Scientist: The target is a bacterial DUF1697 domain-containing protein.

Target sequence: MKYIALLRGINVGGKNRVPMNQLKQCLEKAGFQNVVTYINSGNVIFDYQAQDPPVLIEKCKEILEEEFKFPIDLALIDGESMREAIEHAPDWWGEDPNAKHNALFVIHPATAIDIVAEVGSTKPEYEQVFAYGPVIFWSAQLKTFSRTRWTKIVGTKAYKSVTIRNANTTRKVLEIALSH

Starting binder: MTAKEAIELLKKVFEAEAENEITSIEYEGELIKGKDPEDTTLKFSAVKGGKTYNRTITKEKLLKSKFNVTAKELQDEEIFIDLAFFAIEKKVNQ

This is the structural model for those sequences.
Amino acid sequence: MKYIALLRGINVGGKNRVPMNQLKQCLEKAGFQNVVTYINSGNVIFDYQAQDPPVLIEKCKEILEEEFKFPIDLALIDGESMREAIEHAPDWWGEDPNAKHNALFVIHPATAIDIVAEVGSTKPEYEQVFAYGPVIFWSAQLKTFSRTRWTKIVGTKAYKSVTIRNANTTRKVLEIALSH
Amino acid sequence: MTAKEAIELLKKVFEAEAENEITSIEYEGELIKGKDPEDTTLKFSAVKGGKTYNRTITKEKLLKSKFNVTAKELQDEEIFIDLAFFAIEKKVNQ
Repeated sequence: MKYIALLRGINVGGKNRVPMNQLKQCLEKAGFQNVVTYINSGNVIFDYQAQDPPVLIEKCKEILEEEFKFPIDLALIDGESMREAIEHAPDWWGEDPNAKHNALFVIHPATAIDIVAEVGSTKPEYEQVFAYGPVIFWSAQLKTFSRTRWTKIVGTKAYKSVTIRNANTTRKVLEIALSH
Repeated sequence: MTAKEAIELLKKVFEAEAENEITSIEYEGELIKGKDPEDTTLKFSAVKGGKTYNRTITKEKLLKSKFNVTAKELQDEEIFIDLAFFAIEKKVNQ
């Protein structure tokens, strides 16, 4: 089964260093197959036996903490679920060059409902949000980005329960997952 | 919000995207009514992929960019700061 793991909070601010080659190698040693990493934000694509997602998440977290010596949270989604979520992305997501297009990947045990409830309503003159499963699509006009409600997620508890990728990264990660 | 507050908010969001190591940001100048947009700058230093980027973002550079913005809009410090950060993101992700 194809899985995508999106690591949270690595390689930021000169801290939490996770070299991508070391990340790949430690997962291969743990029995993960066909491991591919994409860019320093820690997008990991691999094959593994079909597994209850919370069980596989805890296995990943244990392996990563043992290797890198600090706790690493992650969002985990299978390749088919990622494809389905992106196919349901709203038509306003991912195209307008005058907007920033992000996907927030919800980290178990939080749900998208929990995150939306905590962050609150959009400011629709500046931004749009749509949730599909564990993925929250967010687009915000560039010149008014700091005026949005959803930029303020960084000051909330919900922030610790998401990992954020832009639309280009999100599409590339799916492309890698689908290409074997 | 103040220019300082906007910069700190955007640093957190920008760092959360995890691909750019910003090592310094300096915001210089002020909006002066009727002044040329070059009076306000944002200077940054960032590292990505072992490469160091040092850039000065000015209102003139933003007006010449592909961002959909006017000189009047750039008199708003929040608009300038928002677009300056996206210019940084674009530069380090090339």

Every structure and binding outcome here comes from computation rather than experiment.

The first trial is D82N in the binder. What is the predicted effect on binding?

Colleague: Improvement. Binder D82, in helix 4, already hydrogen-bonds to the backbone of target F145 and S146 and to the S146 side chain. N82 keeps those bonds and adds a bond to the backbone of target K143, while binder E78 gains a hydrogen bond to target S146 and packing against R147. An amide can donate as well as accept hydrogen bonds, which may suit this stretch of backbone better than a carboxylate. This variant becomes the incumbent, the design that subsequent changes build on.

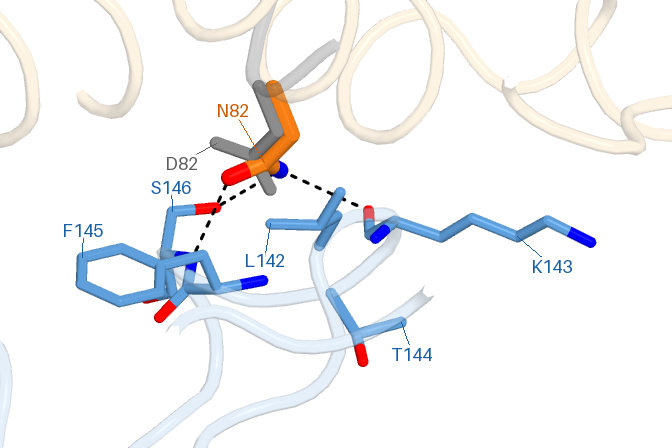
D82N beside target K143, F145 and S146, with the old side chain gray, the new one orange and target residues blue. Here and below, any dashes link polar atoms that lie close in one sampled model; a bond that most other predictions lack is treated as absent in the text.

Scientist: Combining L9I with E78Y leaves binding about equal to the incumbent's. True or false?

Colleague: False; predicted binding is far worse. Binder L9, in helix 1, rests against target S146 and T151, whereas I9 only grazes T151 and V154. In helix 4, Y78 still contacts target R147, but E78's salt bridge to it and hydrogen bond to S146 are gone, and the binder shifts. Either the looser packing or the lost charge could be responsible. The incumbent stays.

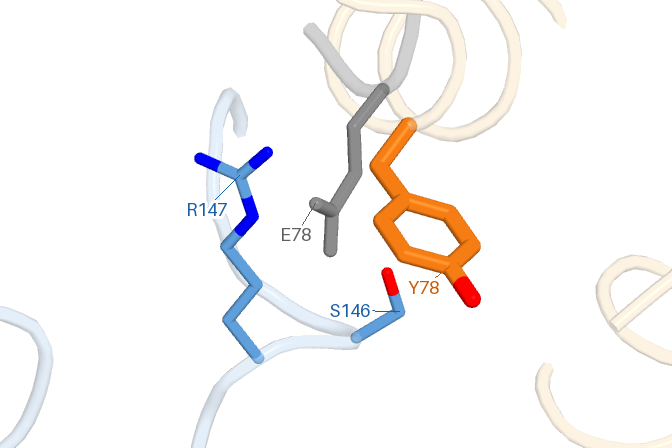
E78Y with target S146 and R147.

Scientist: Can F67Y be regarded as beneficial?

Colleague: No, it is predicted to be inconsequential. Either ring at this binder loop position lies against target L142, and the added hydroxyl finds no new partner. F67 stays.

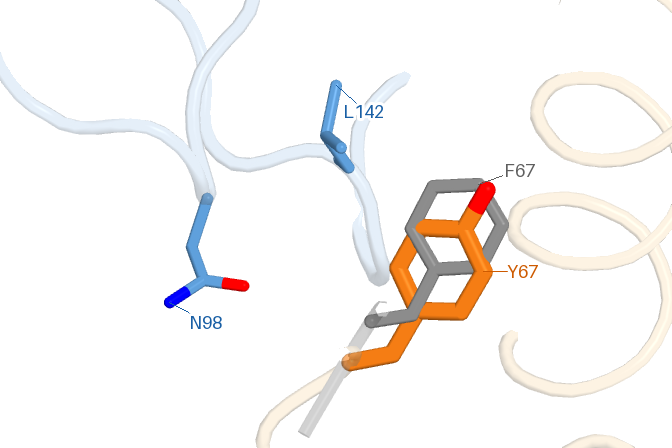
F67Y with target N98 and L142.

Scientist: What do E21K and I79W together do to affinity?

Colleague: They reduce predicted affinity sharply. In the incumbent, E21 in helix 1 brushes target G13, and I79 in helix 4 sits against target K143. The variant cannot be placed reliably on the target, so its contacts are unknown. Tryptophan may be too bulky, or the charge reversal may be unfavorable. Neither change is kept.

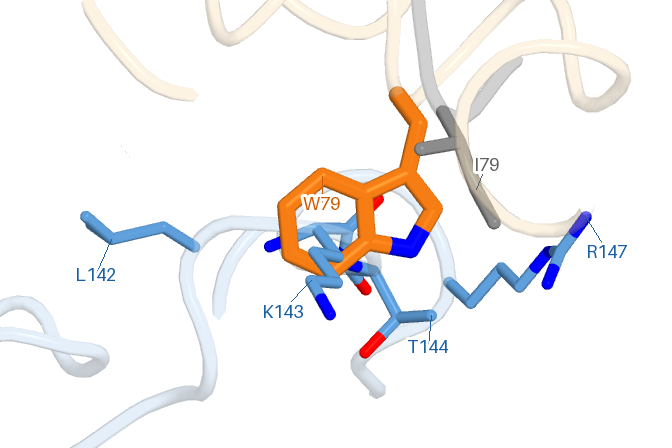
I79W near target K143 and R147, with the variant laid onto the earlier design's pose.

Scientist: Does a variant with I79A and F86Y lose affinity?

Colleague: Yes, affinity is predicted to fall. Both positions are in binder helix 4. The short A79 hardly reaches target K143, where isoleucine packed. Y86 retains F86's contacts with target K100 and L142 but loses F145. Thinner nonpolar packing is a plausible cause, though the trial cannot apportion it between the changes. The incumbent stands.

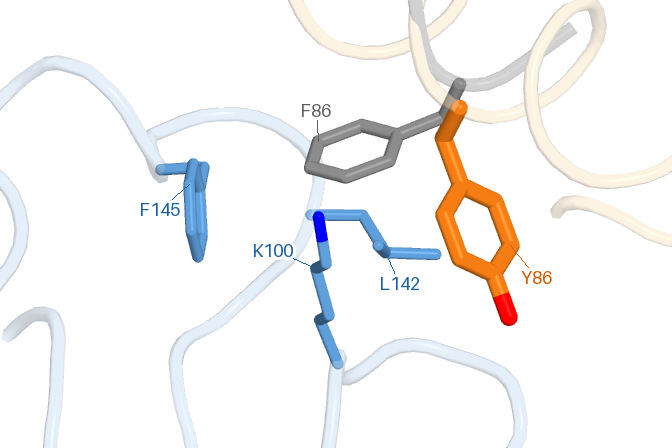
F86Y with target K100, L142 and F145.

Scientist: How would you sum up A6E with D76A?

Colleague: A steep decline in predicted binding. Binder A6, in helix 1, lightly touches target S146, and loop residue D76 forms a salt bridge with target R147. Neither replacement holds a steady contact. The binder moves, losing the hydrogen bond from its E78 to target S146 and the packing of its I79 against target K143. The missing salt bridge may matter, but so may the new charge at position 6. Both changes are dropped.

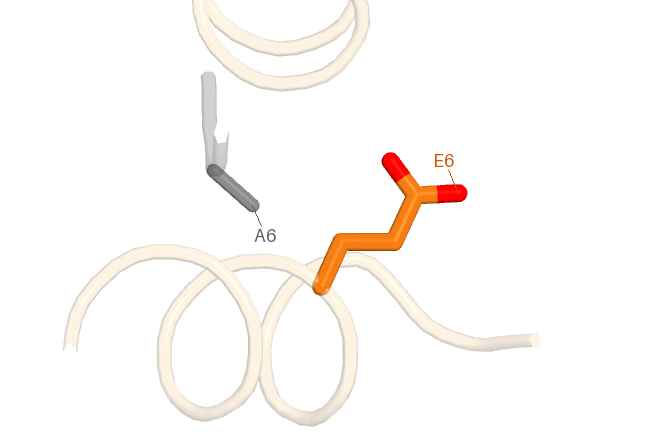
A6E, with the old binder laid onto the new pose and no target residue close enough to draw.

Scientist: The R55Y variant and the incumbent bind about equally. True or false?

Colleague: False; the variant is predicted to bind better. Position 55 lies in binder strand 3, where neither arginine nor tyrosine consistently touches the target. Elsewhere, binder L10 loses contact with target F145, and binder N82 loses its bond to the backbone of target K143. The contacts do not explain the gain. R55Y joins D82N in the incumbent.

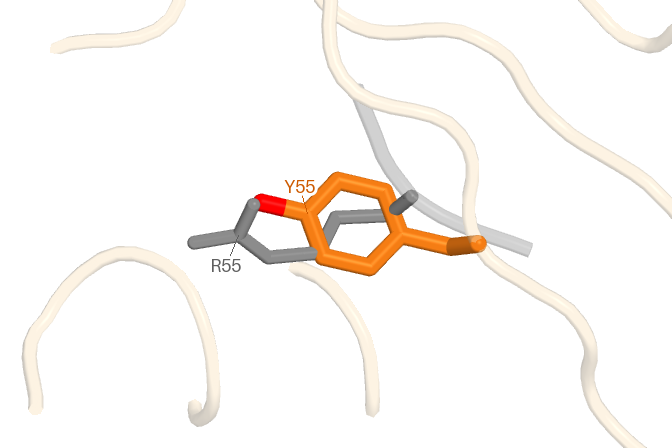
R55Y, with no target residue near enough to be shown.

Scientist: Is A6V with I22G beneficial for engaging the target?

Colleague: Yes, the pair is predicted to be beneficial. V6 in helix 1 only skims target S146, as alanine did. Binder loop residue I22 had no stable contact, while G22 comes just within reach of target I39, N40 and S41. Helix 1 also repacks: binder V13 gains contact with target F145 and T151, and binder F14 with F145. Meanwhile, binder A18 leaves target S41, and binder E19 loses its contacts with target R165 and the N166 backbone. Glycine's flexibility or valine's extra bulk might help the helix settle, but neither is isolated. Both enter the incumbent.

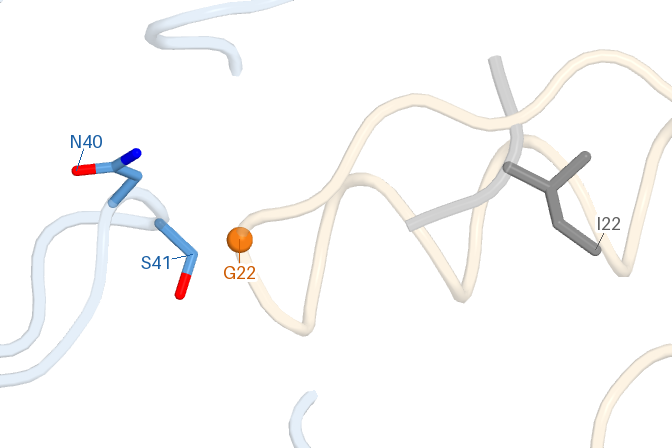
I22G near target N40 and S41, with the old binder laid onto the new pose.

Scientist: What does F14Q do to affinity?

Colleague: It reduces predicted affinity. Binder F14, in helix 1, lies against target F145, whereas glutamine makes no lasting contact. That suggests the target's ring favors a nonpolar neighbor here over a polar amide. F14 stays.

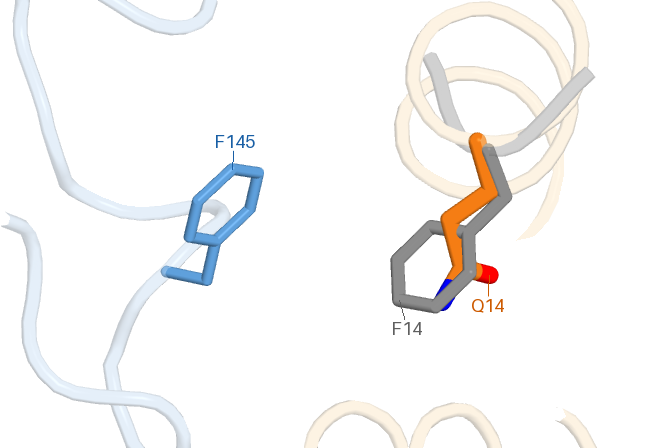
F14Q with target F145.

Scientist: Does the N68L variant lose affinity?

Colleague: No, modelled affinity is roughly preserved. Binder loop residue N68 uses its backbone to hydrogen-bond with target N98 and K143, while L68 instead packs against N98. The packing may offset the lost bonds. With no clear gain, the incumbent keeps N68.

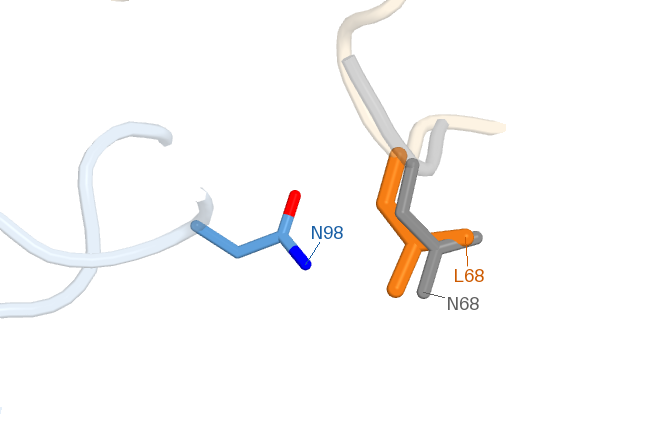
N68L with target N98.

Scientist: What is the predicted consequence of N20Q with I79T?

Colleague: Decline. Binder N20, in helix 1, bonds through its backbone to target S41 and rests against I164. The longer Q20 keeps that packing, adds packing against target Y159, and trades the S41 bond for hydrogen bonds to target Y159, T163, I164 and R165. Binder T79 still meets target K143, and binder A16 gains contact with target V154. However, binder E21 loses packing and a hydrogen bond with target N166, and binder N82 loses its bond to the backbone of target F145. Those losses, or the more polar side chain at 79, may outweigh the new bonds. Neither change is kept.

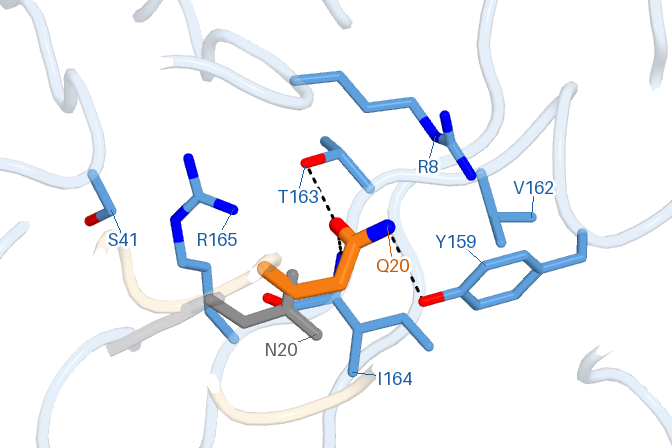
N20Q with target S41, Y159, T163, I164 and R165.

Scientist: N82M binds about as well as the incumbent. True or false?

Colleague: False; it is predicted to bind far worse. In the current incumbent, N82 hydrogen-bonds to the backbone of target K143, F145 and S146 and to the S146 side chain. Methionine fits against those residues but makes none of the bonds. Binder A16 gains contact with target V154, while binder L10 leaves target S146 and binder E21 loses a bond to target N166. Packing alone seems a poor substitute for hydrogen bonding at this site, so N82 remains.

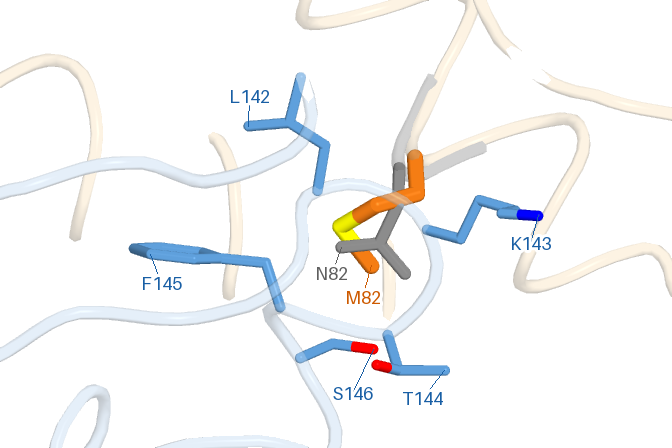
N82M with target K143, F145 and S146.

Scientist: Can E21F be counted as beneficial?

Colleague: No, the prediction is that it is detrimental. Binder E21 now hydrogen-bonds to target T169 and to both the backbone and side chain of target N166. Phenylalanine retains only the packing against N166, and binder N82 picks up contact with target T144. The likely cost is that the ring cannot satisfy those polar partners. E21 stays.

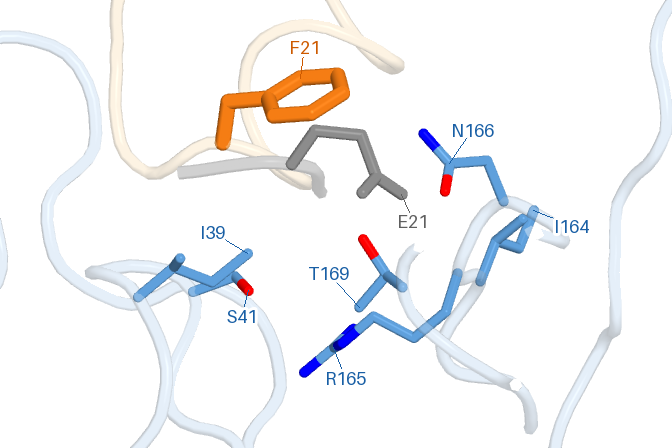
E21F with target N166 and T169.

Scientist: What does E89Q do to affinity?

Colleague: It leaves computed affinity about the same. In binder helix 4, the salt bridge from E89 to target K100 becomes a hydrogen bond from Q89, and binder L9 gains contact with target K152. A neutral polar partner appears sufficient for K100. The incumbent is unchanged.

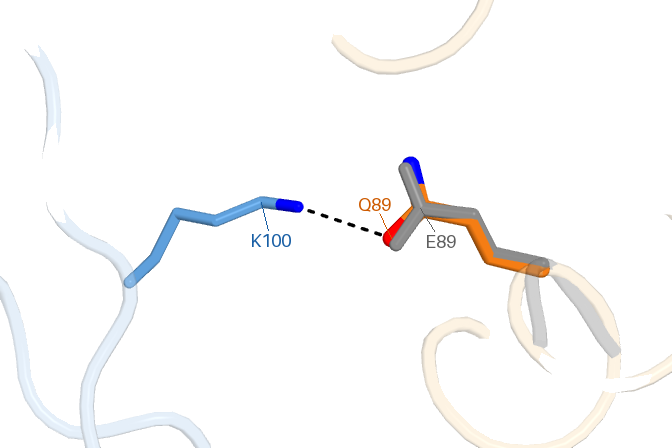
E89Q with target K100.

Scientist: Does N20V cost any affinity?

Colleague: Yes, affinity is expected to drop. Binder N20's backbone bond to target S41 and packing against I164 give way to a glancing contact with target N40. Binder V13 also loses target T151, binder F14 loses target F145, and binder E21 loses its bond to the backbone of target N166. Valine branches close to the main chain and may disturb the local shape, which could explain why its neighbors suffer. N20 is retained.

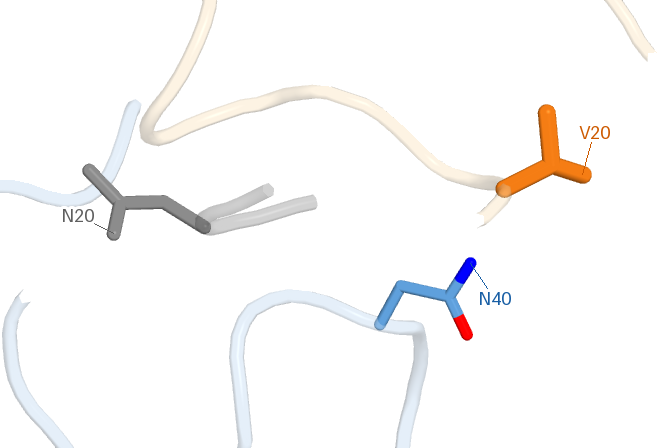
N20V near target N40, with the old binder laid onto the new pose.

Scientist: And the short verdict on D76V?

Colleague: A large predicted decline. Valine cannot replace binder D76's salt bridge to target R147 and finds no steady contact. The pose shifts, binder N68 loses its backbone bond to target N98, and binder E73 loses its packing and salt bridge with target K143. D76 probably helps anchor this loop, which also fits the trial containing D76A. The incumbent stays.

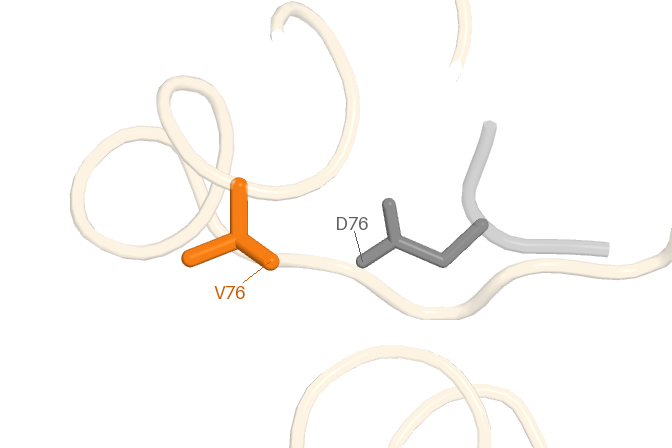
D76V, with the old binder laid onto the new pose and no target residue within drawing range.

Scientist: Which design is best overall?

Colleague: The one carrying A6V, I22G, R55Y and D82N. It is predicted to bind far better than the starting binder, and its interface is modelled with confidence.

Final binder: MTAKEVIELLKKVFEAEAENEGTSIEYEGELIKGKDPEDTTLKFSAVKGGKTYNYTITKEKLLKSKFNVTAKELQDEEIFINLAFFAIEKKVNQ

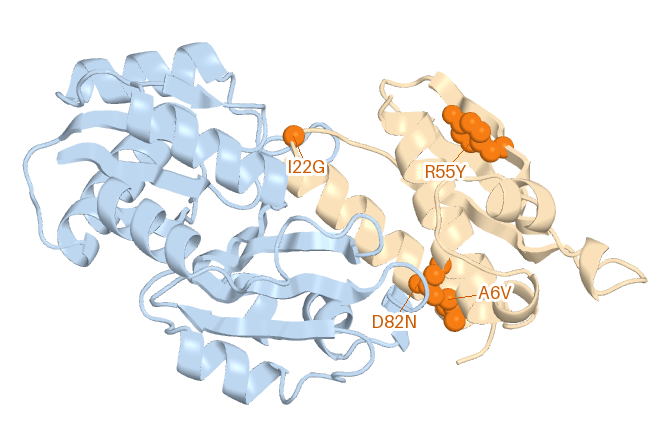
The whole final complex, with the target pale blue, the binder pale orange and side chains that differ from the start as orange spheres.

Scientist: What does this target want from a binder?

Colleague: The predictions favor a compact hydrogen-bonding side chain at binder position 82, facing the target backbone from K143 to S146: asparagine does better than aspartate and far better than methionine. They also favor acidic partners for target R147, most clearly binder D76 and possibly E78. Binder E21 supplies polar bonds to target N166 and T169, and binder N20 suits the site by target S41 and I164.

Nonpolar packing accompanies those bonds. Binder V13, F14 and F86 meet target F145, binder L9 meets target T151, and binder I79 meets target K143, although only F14 is examined by a change on its own. Tyrosine at binder position 55 is favored for no evident reason, and V6 and G22 are supported only as a pair. Binder positions 67, 68 and 89 tolerate the alternatives tried.

The predictions argue against nonpolar replacements at binder positions 20, 21, 76 and 82, and against exchanging the ring at 14 for a polar amide.